Antibody mutations at the surface of a DUF3783 protein

The target is a DUF3783 domain-containing protein from a Lachnospiraceae bacterium. Its site spans a loop near the N-terminus, a charged helix and the neighbouring strands and loops. The binder is an antibody Fv. All structures and binding effects described here are computed, not measured.

Target sequence: MQLSSPAPFAMLYHLGNQDPYGHEIRQALRKLDISIRTLHEEDLERSVGSLCGLESSVGSLCGPESPVTPGPLTPSCTDLSGRSPAPDFPFLLMAFFPENLLDQLLHAMKEASIRIPYKAVLTKTNCTYRLRKLMEEVKSEHDTING

Starting design: VH: EVQLVQSGPELKKPGASVKVSCKASGYTFTGYEMNWVRQAPGQGLEWMGWINAGTGQRTYADDFKGRFVFSLDTSVSTAYLQISSLKAEDTAVYYCERKSLERNWGQGTLVTVSS VL: DIQVTQSPSSLSASVGDRVTITCITSTDIGNVVNWYQQKPGKVPKLLISGTSTLQPGVPSRFSGSGSGTDFTLTISSLQPEDVATYYCLQLGDELETFGQGTKVEIK

The predicted pose of the binder on its target:
Amino acid sequence: MQLSSPAPFAMLYHLGNQDPYGHEIRQALRKLDISIRTLHEEDLERSVGSLCGLESSVGSLCGPESPVTPGPLTPSCTDLSGRSPAPDFPFLLMAFFPENLLDQLLHAMKEASIRIPYKAVLTKTNCTYRLRKLMEEVKSEHDTING
Amino acid sequence: EVQLVQSGPELKKPGASVKVSCKASGYTFTGYEMNWVRQAPGQGLEWMGWINAGTGQRTYADDFKGRFVFSLDTSVSTAYLQISSLKAEDTAVYYCERKSLERNWGQGTLVTVSS
Amino acid sequence: DIQVTQSPSSLSASVGDRVTITCITSTDIGNVVNWYQQKPGKVPKLLISGTSTLQPGVPSRFSGSGSGTDFTLTISSLQPEDVATYYCLQLGDELETFGQGTKVEIK
Repeated sequence: MQLSSPAPFAMLYHLGNQDPYGHEIRQALRKLDISIRTLHEEDLERSVGSLCGLESSVGSLCGPESPVTPGPLTPSCTDLSGRSPAPDFPFLLMAFFPENLLDQLLHAMKEASIRIPYKAVLTKTNCTYRLRKLMEEVKSEHDTING
Repeated sequence: EVQLVQSGPELKKPGASVKVSCKASGYTFTGYEMNWVRQAPGQGLEWMGWINAGTGQRTYADDFKGRFVFSLDTSVSTAYLQISSLKAEDTAVYYCERKSLERNWGQGTLVTVSS
Repeated sequence: DIQVTQSPSSLSASVGDRVTITCITSTDIGNVVNWYQQKPGKVPKLLISGTSTLQPGVPSRFSGSGSGTDFTLTISSLQPEDVATYYCLQLGDELETFGQGTKVEIK
């Protein structure tokens, strides 16, 4: 019996050429043969599960974002000033990592002094979040611990 | 032992379609990504993209968006490359390659497009 | 896409010679370049990953170096079995790009 475990990959937000650790984290990931996907601002409102390719199961676990009419049905969701600016901090999302691979990456990051404080792995819980929500919660949790 | 066995050579006319198969064995198929690489006769290697065998998520290089489609049948551990509306410049050897530390390659499939 | 320029396109050298093949990328990708060997009629084989990591079973006469936009594959003492075409592959983002190849022959 074969377990159906998808190949691991990493998703990077604001970790491009201009970020001081963008090249270094990409090097670390590629040395471990981990695929990379770049996240953009248009991905922020997609569910984490759909970004990771969890399709028909995602509809069960990570409900699609409800259509929010820009009208009186939902208070303040269509504020003309725009609701929330895009997060401006780097973020690393790791999908389908076996525990040993995660340990190897974290070790490589420590050895190379790669500092990406806001990072998460895909879980059953967070697969239902929009990417924006996950990023903001991870930042809040991190900042609380270090605050 | 990891093996990637590709389907045999194809001779097609312009406008036809072709589907190249890549049957994997010796590892957990859904735990890896599969790359596709093209090599036209006498030319170099050209990366086409990859597919995640566990999720079906795909990425294509710019030159391969459109007529080239990666797909899977996980019940038989097989990845597919389909090329539609074949053109003479599609004549090439097409390789599957498991994305891994070892980078295992299939033997290649020659697709010839000739009128 | 990142452009990768490989040089020379071909070379001819004697057994025992030091051979150097270069790849230049259009942007700085760090030290994330793979090197492949393809012998005539054979499938490509990974020699070096991550710019400098020699794959198991690859002879120690092969080495890789470089960073930024300039990367080098070196064969310290060319052997008859090294007749092949060599390719670099940039891996600095989710898309990959091969160099055009360097054909190595024995004089």

Numbering is sequential along each chain. Antibody residues are labelled VH or VL, and unlabelled residues belong to the target. Initially, VH Thr30 and VH Asn52 hydrogen bond to the Ala7 backbone, VL Leu91 packs against Arg30, and VL Asp93 forms a salt bridge with Arg26. Each variant is made from, and compared with, the best design so far.

With VH p.Glu33Thr + VH p.Asn52Trp + VL p.Glu94Tyr, predicted binding is greatly reduced. No reliable pose emerges. Previously, VH Glu33 hydrogen bonded to Ser35, VH Asn52 bonded to Ala7, and VL Glu94 lay against Arg37. Losing polar partners while adding bulky rings may be responsible.

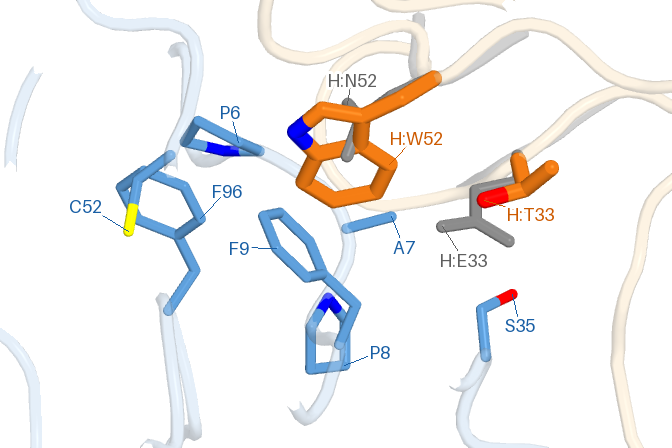
VH p.Asn52Trp + VH p.Glu33Thr, overlaid on the earlier pose near Ala7 and Ser35, with old side chains gray, new ones orange and target residues blue. Each close-up shows one of several predicted models, with close polar atoms joined by dashes; the text follows the consensus of the predictions, so the two can differ.

VH p.Thr28Ser + VH p.Gly31Ser + VL p.Val32Ser is predicted to boost binding, and all three are kept. In CDR-H1, VH Ser31 hydrogen bonds to the Ser5 backbone, which glycine only brushed, while VH position 28 exchanges packing on Gln2 for a light touch on Ser4. VL position 32 switches from packing against Arg30 to hydrogen bonding with it, and VH Glu33 gains a salt bridge to Arg37. The new polar contacts plausibly help, though no single mutation can be credited.

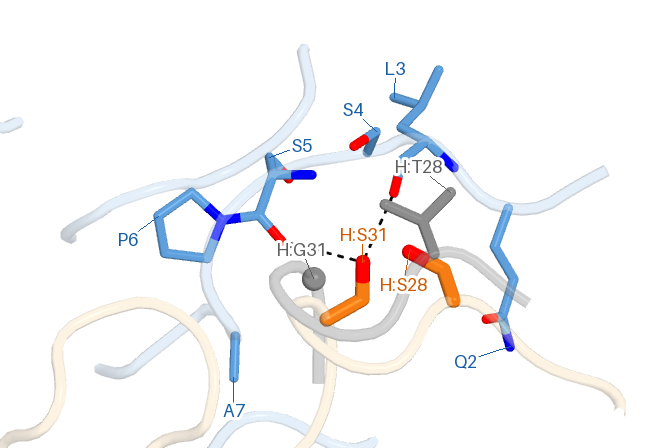
VH p.Gly31Ser + VH p.Thr28Ser beside target residues Gln2 to Ala7.

For VH p.Ser28Thr + VH p.Gln57Met, predicted binding is sharply reduced. VH Ser28 had only grazed Ser4, whereas VH Gln57 in CDR-H2 had hydrogen bonded to Arg37 and the Leu51 backbone. Methionine's side chain cannot make those bonds, but without a dependable pose the cause remains open.

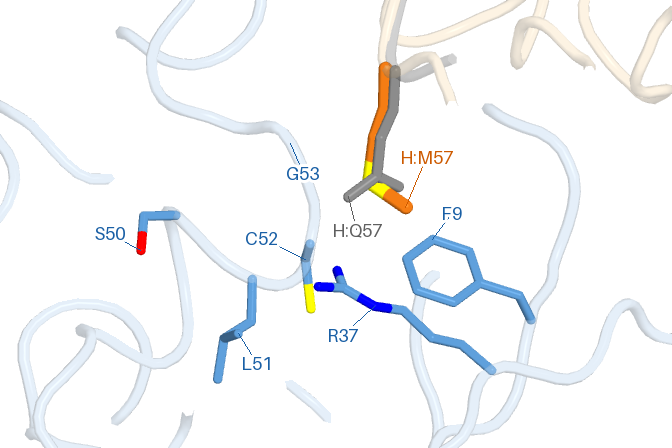
VH p.Gln57Met near Arg37, Leu51 and Gly53.

VL p.Ile29Asn is predicted to boost binding greatly and is carried forward. In CDR-L1, isoleucine just reached His23, while asparagine lightly touches Asn17, His23, Arg26 and Arg30. Across the interface, VH Lys99 gains a salt bridge to Asp33 and packs on Asp33 and Ser35, although CDR-L1 loses hydrogen bonds to Asn17, His23 and Arg30. An amide may suit these polar surroundings and let the antibody settle differently, since its own faint contacts hardly explain the gain.

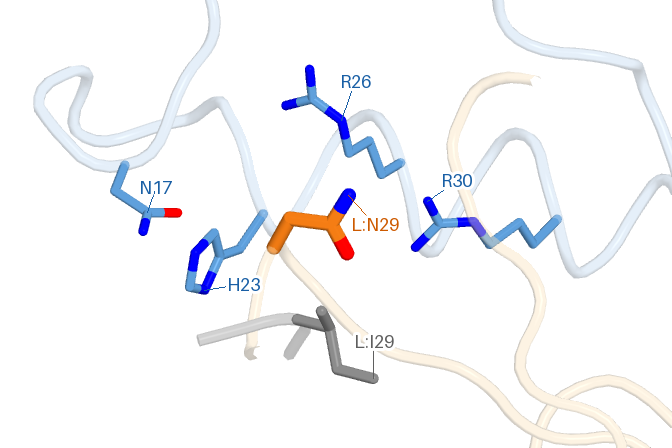
VL p.Ile29Asn among Asn17, His23, Arg26 and Arg30.

VH p.Thr55His is predicted to diminish binding. Threonine in CDR-H2 packed against Pro6, Gly53 and Phe96. Histidine hydrogen bonds to the Cys52 backbone but no longer packs on Phe96, and the bonds from VH Asn52 to Ala7 and VH Gln57 to Leu51 disappear. The larger ring probably displaces its neighbours, so threonine stays.

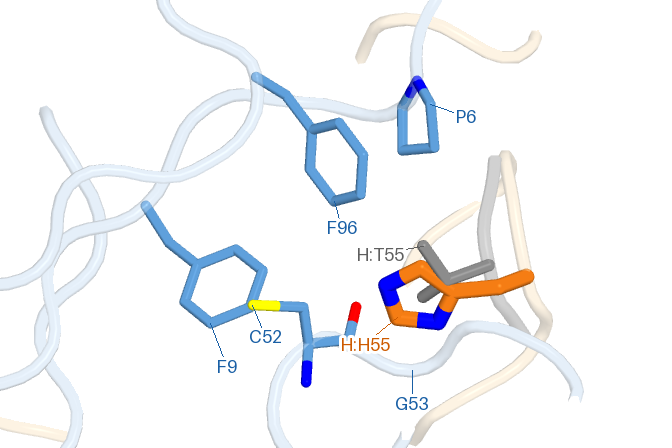
VH p.Thr55His near Pro6, Cys52, Gly53 and Phe96.

With VH p.Gln57Met alone, predicted binding is essentially unchanged. Methionine gives up the hydrogen bonds to Arg37 and Leu51 and packs against Phe9, Arg37, Cys52 and Gly53, while VL Glu94 gains a bond to the Thr38 backbone. Packing seems to compensate for the lost bonds, but the mutation is not adopted here.

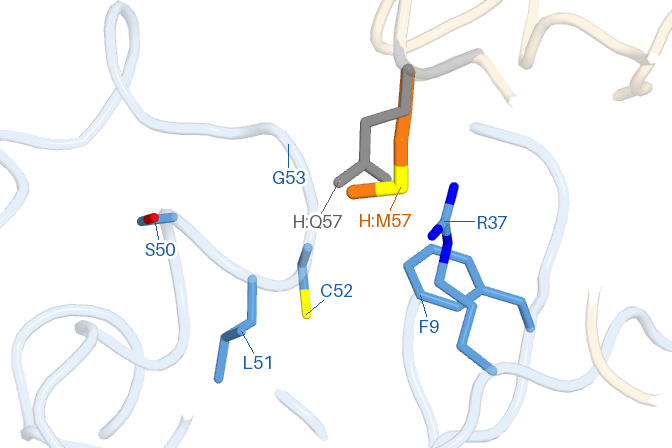
VH p.Gln57Met beside Phe9, Arg37, Cys52 and Gly53.

Predicted binding is heavily reduced by VH p.Arg103Pro + VL p.Ser32Ile + VL p.Leu91Met. The complex cannot be placed with confidence. Proline removes the CDR-H3 salt bridge to Asp33 and constrains the backbone, while both VL mutations alter side chains that rested on Arg30. Any of these could contribute.

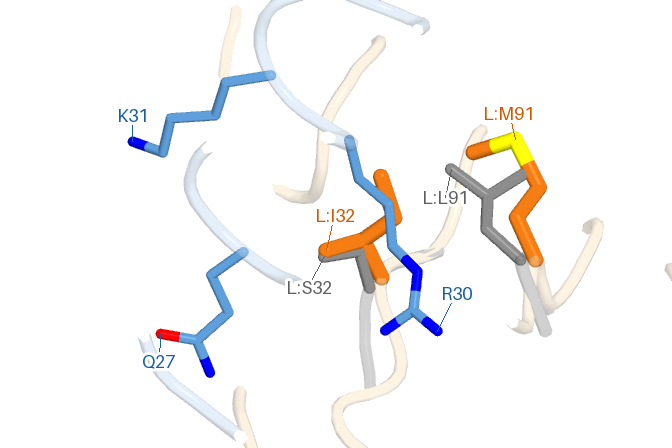
VL p.Ser32Ile + VL p.Leu91Met, overlaid on the earlier pose near Gln27, Arg30 and Lys31.

VH p.Ser28Thr by itself leaves predicted binding about the same, and serine stays. Serine hydrogen bonded to Ser4, whereas threonine makes no lasting contact, so this bond appears dispensable. Neither this mutation nor VH p.Gln57Met repeats their joint loss, although that pair was tested before VL Asn29 arrived.

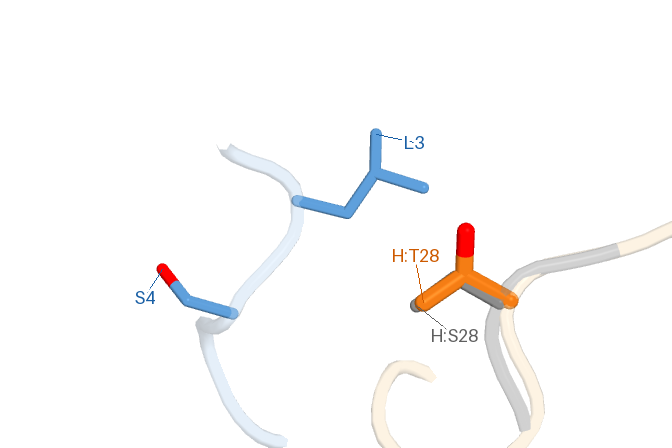
VH p.Ser28Thr near Leu3 and Ser4.

VH p.Gly54Thr + VH p.Arg103Asn + VL p.Asn31His is predicted to diminish binding severely. No convincing pose results. VH Gly54 had only skimmed Pro6, and VL Asn31 had skimmed Gln27 and Arg30. The salt bridge from VH Arg103 to Asp33 is again removed, making it a suspect, though added bulk at the other positions could also matter.

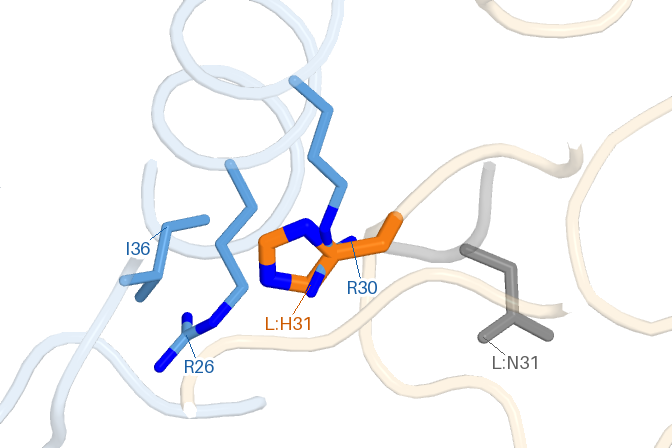
VL p.Asn31His, overlaid on the earlier pose near Arg26, Arg30 and Ile36.

With VH p.Thr55Ser + VH p.Lys99Thr + VL p.Gly92Ser, predicted binding is again much reduced. The pose becomes uncertain. Threonine lacks the charge and reach that let VH Lys99 pair with Asp33. VH position 55 also loses a methyl group beside Pro6 and Phe96, and VL position 92 acquires a side chain near Arg30. The lost charge is one plausible cause.

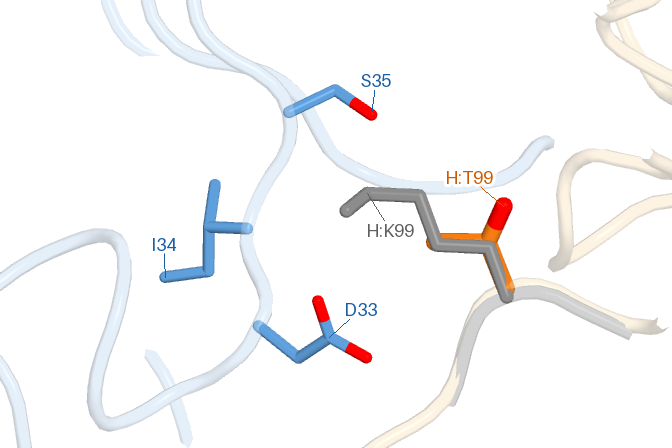
VH p.Lys99Thr, overlaid on the earlier pose beside Asp33, Ile34 and Ser35.

Predicted binding is effectively unchanged by VL p.Leu91Gln, so leucine remains. In CDR-L3, glutamine preserves both the packing and the backbone hydrogen bond with Arg30, and adds a bond to Asp33. That bond may merely repay the cost of taking an amide out of water.

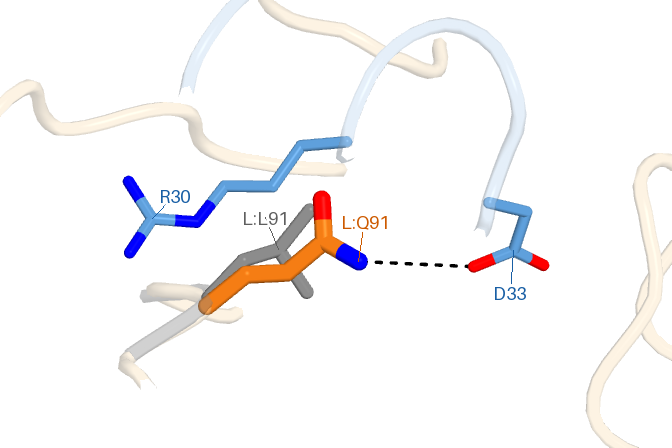
VL p.Leu91Gln near Arg30 and Asp33.

VH p.Ser100Gln + VL p.Gly30Leu + VL p.Asp93Phe is predicted to diminish binding drastically. No trustworthy pose is found. VL Asp93 had formed salt bridges with Arg26 and Arg30 and a hydrogen bond with Thr38, which a phenyl ring cannot replace. Larger side chains might also disturb the backbone bonds from VH Ser100 to Asp33 and VL Gly30 to Arg30.

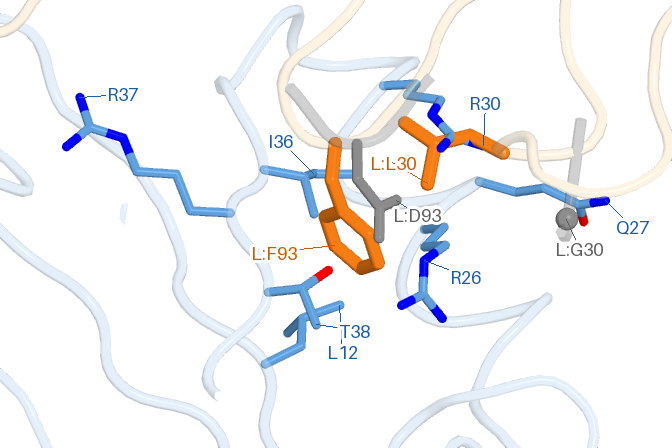
VL p.Asp93Phe + VL p.Gly30Leu, overlaid on the earlier pose near Arg26, Arg30 and Thr38.

For VH p.Ser31Leu + VL p.Ser32Gln + VL p.Glu94Tyr, predicted binding is strongly reduced. VH Leu31 packs on Ser4 and Ser5 but loses serine's hydrogen bond. VL Gln32 extends its packing from Arg30 to Gln27 and Lys31 and bonds to the Gln27 backbone. VL Tyr94 still lies against Arg37, without glutamate's complementary charge. The lost bond and charge may outweigh the added contacts, though the contacts do not clearly account for so large a drop.

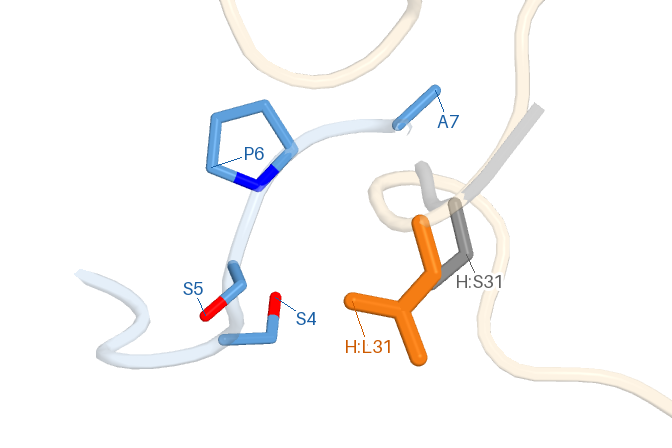
VH p.Ser31Leu beside Ser4, Ser5, Pro6 and Ala7.

With VH p.Gln57Met + VL p.Ser32Val, predicted binding is improved, and both are kept. VH Met57 trades glutamine's hydrogen bonds for packing on Cys52 and Gly53. The restored VL Val32 rests against Gln27, Arg30 and Lys31, where serine packed only on Arg30, and VH Glu33 gains packing on Ala7. Because methionine alone made little difference, the gain probably comes from valine meeting the nonpolar stems of these helix residues, or from the combination.

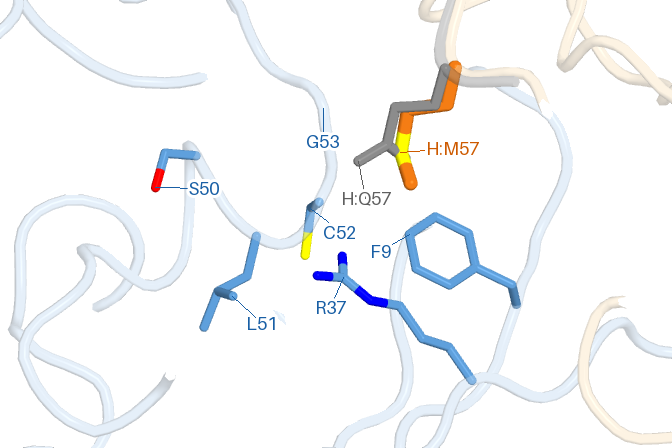
VH p.Gln57Met near Arg37, Cys52 and Gly53.

This last variant is the best overall, with predicted binding greatly improved over the start. Its net changes are VH p.Thr28Ser + VH p.Gly31Ser + VH p.Gln57Met + VL p.Ile29Asn.

Final design: VH: EVQLVQSGPELKKPGASVKVSCKASGYSFTSYEMNWVRQAPGQGLEWMGWINAGTGMRTYADDFKGRFVFSLDTSVSTAYLQISSLKAEDTAVYYCERKSLERNWGQGTLVTVSS VL: DIQVTQSPSSLSASVGDRVTITCITSTDNGNVVNWYQQKPGKVPKLLISGTSTLQPGVPSRFSGSGSGTDFTLTISSLQPEDVATYYCLQLGDELETFGQGTKVEIK

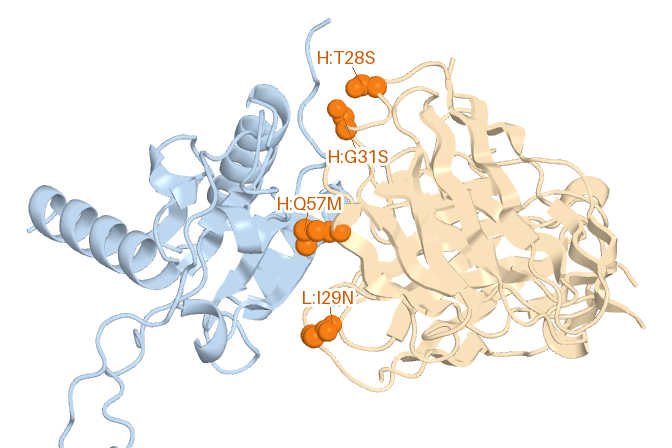
The final complex, with the target pale blue, the antibody pale orange and side chains that differ from the start as orange spheres.

Against this target, the predictions favor complementary charges: acidic VL Asp93 facing Arg26 and Arg30, acidic VL Glu94 facing Arg37, and basic VH Lys99 and VH Arg103 facing Asp33. Every variant removing one of these fares much worse, although each also carries other mutations. Along the helix, they favor polar VL Asn29, the clearest single gain, and compact VL Val32 when paired with VH Met57. Near the N-terminal loop, they favor small polar side chains, with VH Ser31 and VH Asn52 bonding to the target backbone and VH Thr55 fitting against Pro6 and Phe96. VH positions 28 and 57 and VL position 91 tolerate the alternatives tried singly. The models argue against histidine at VH position 55, against replacing the charged anchors, and against assuming that extra contacts make a better design.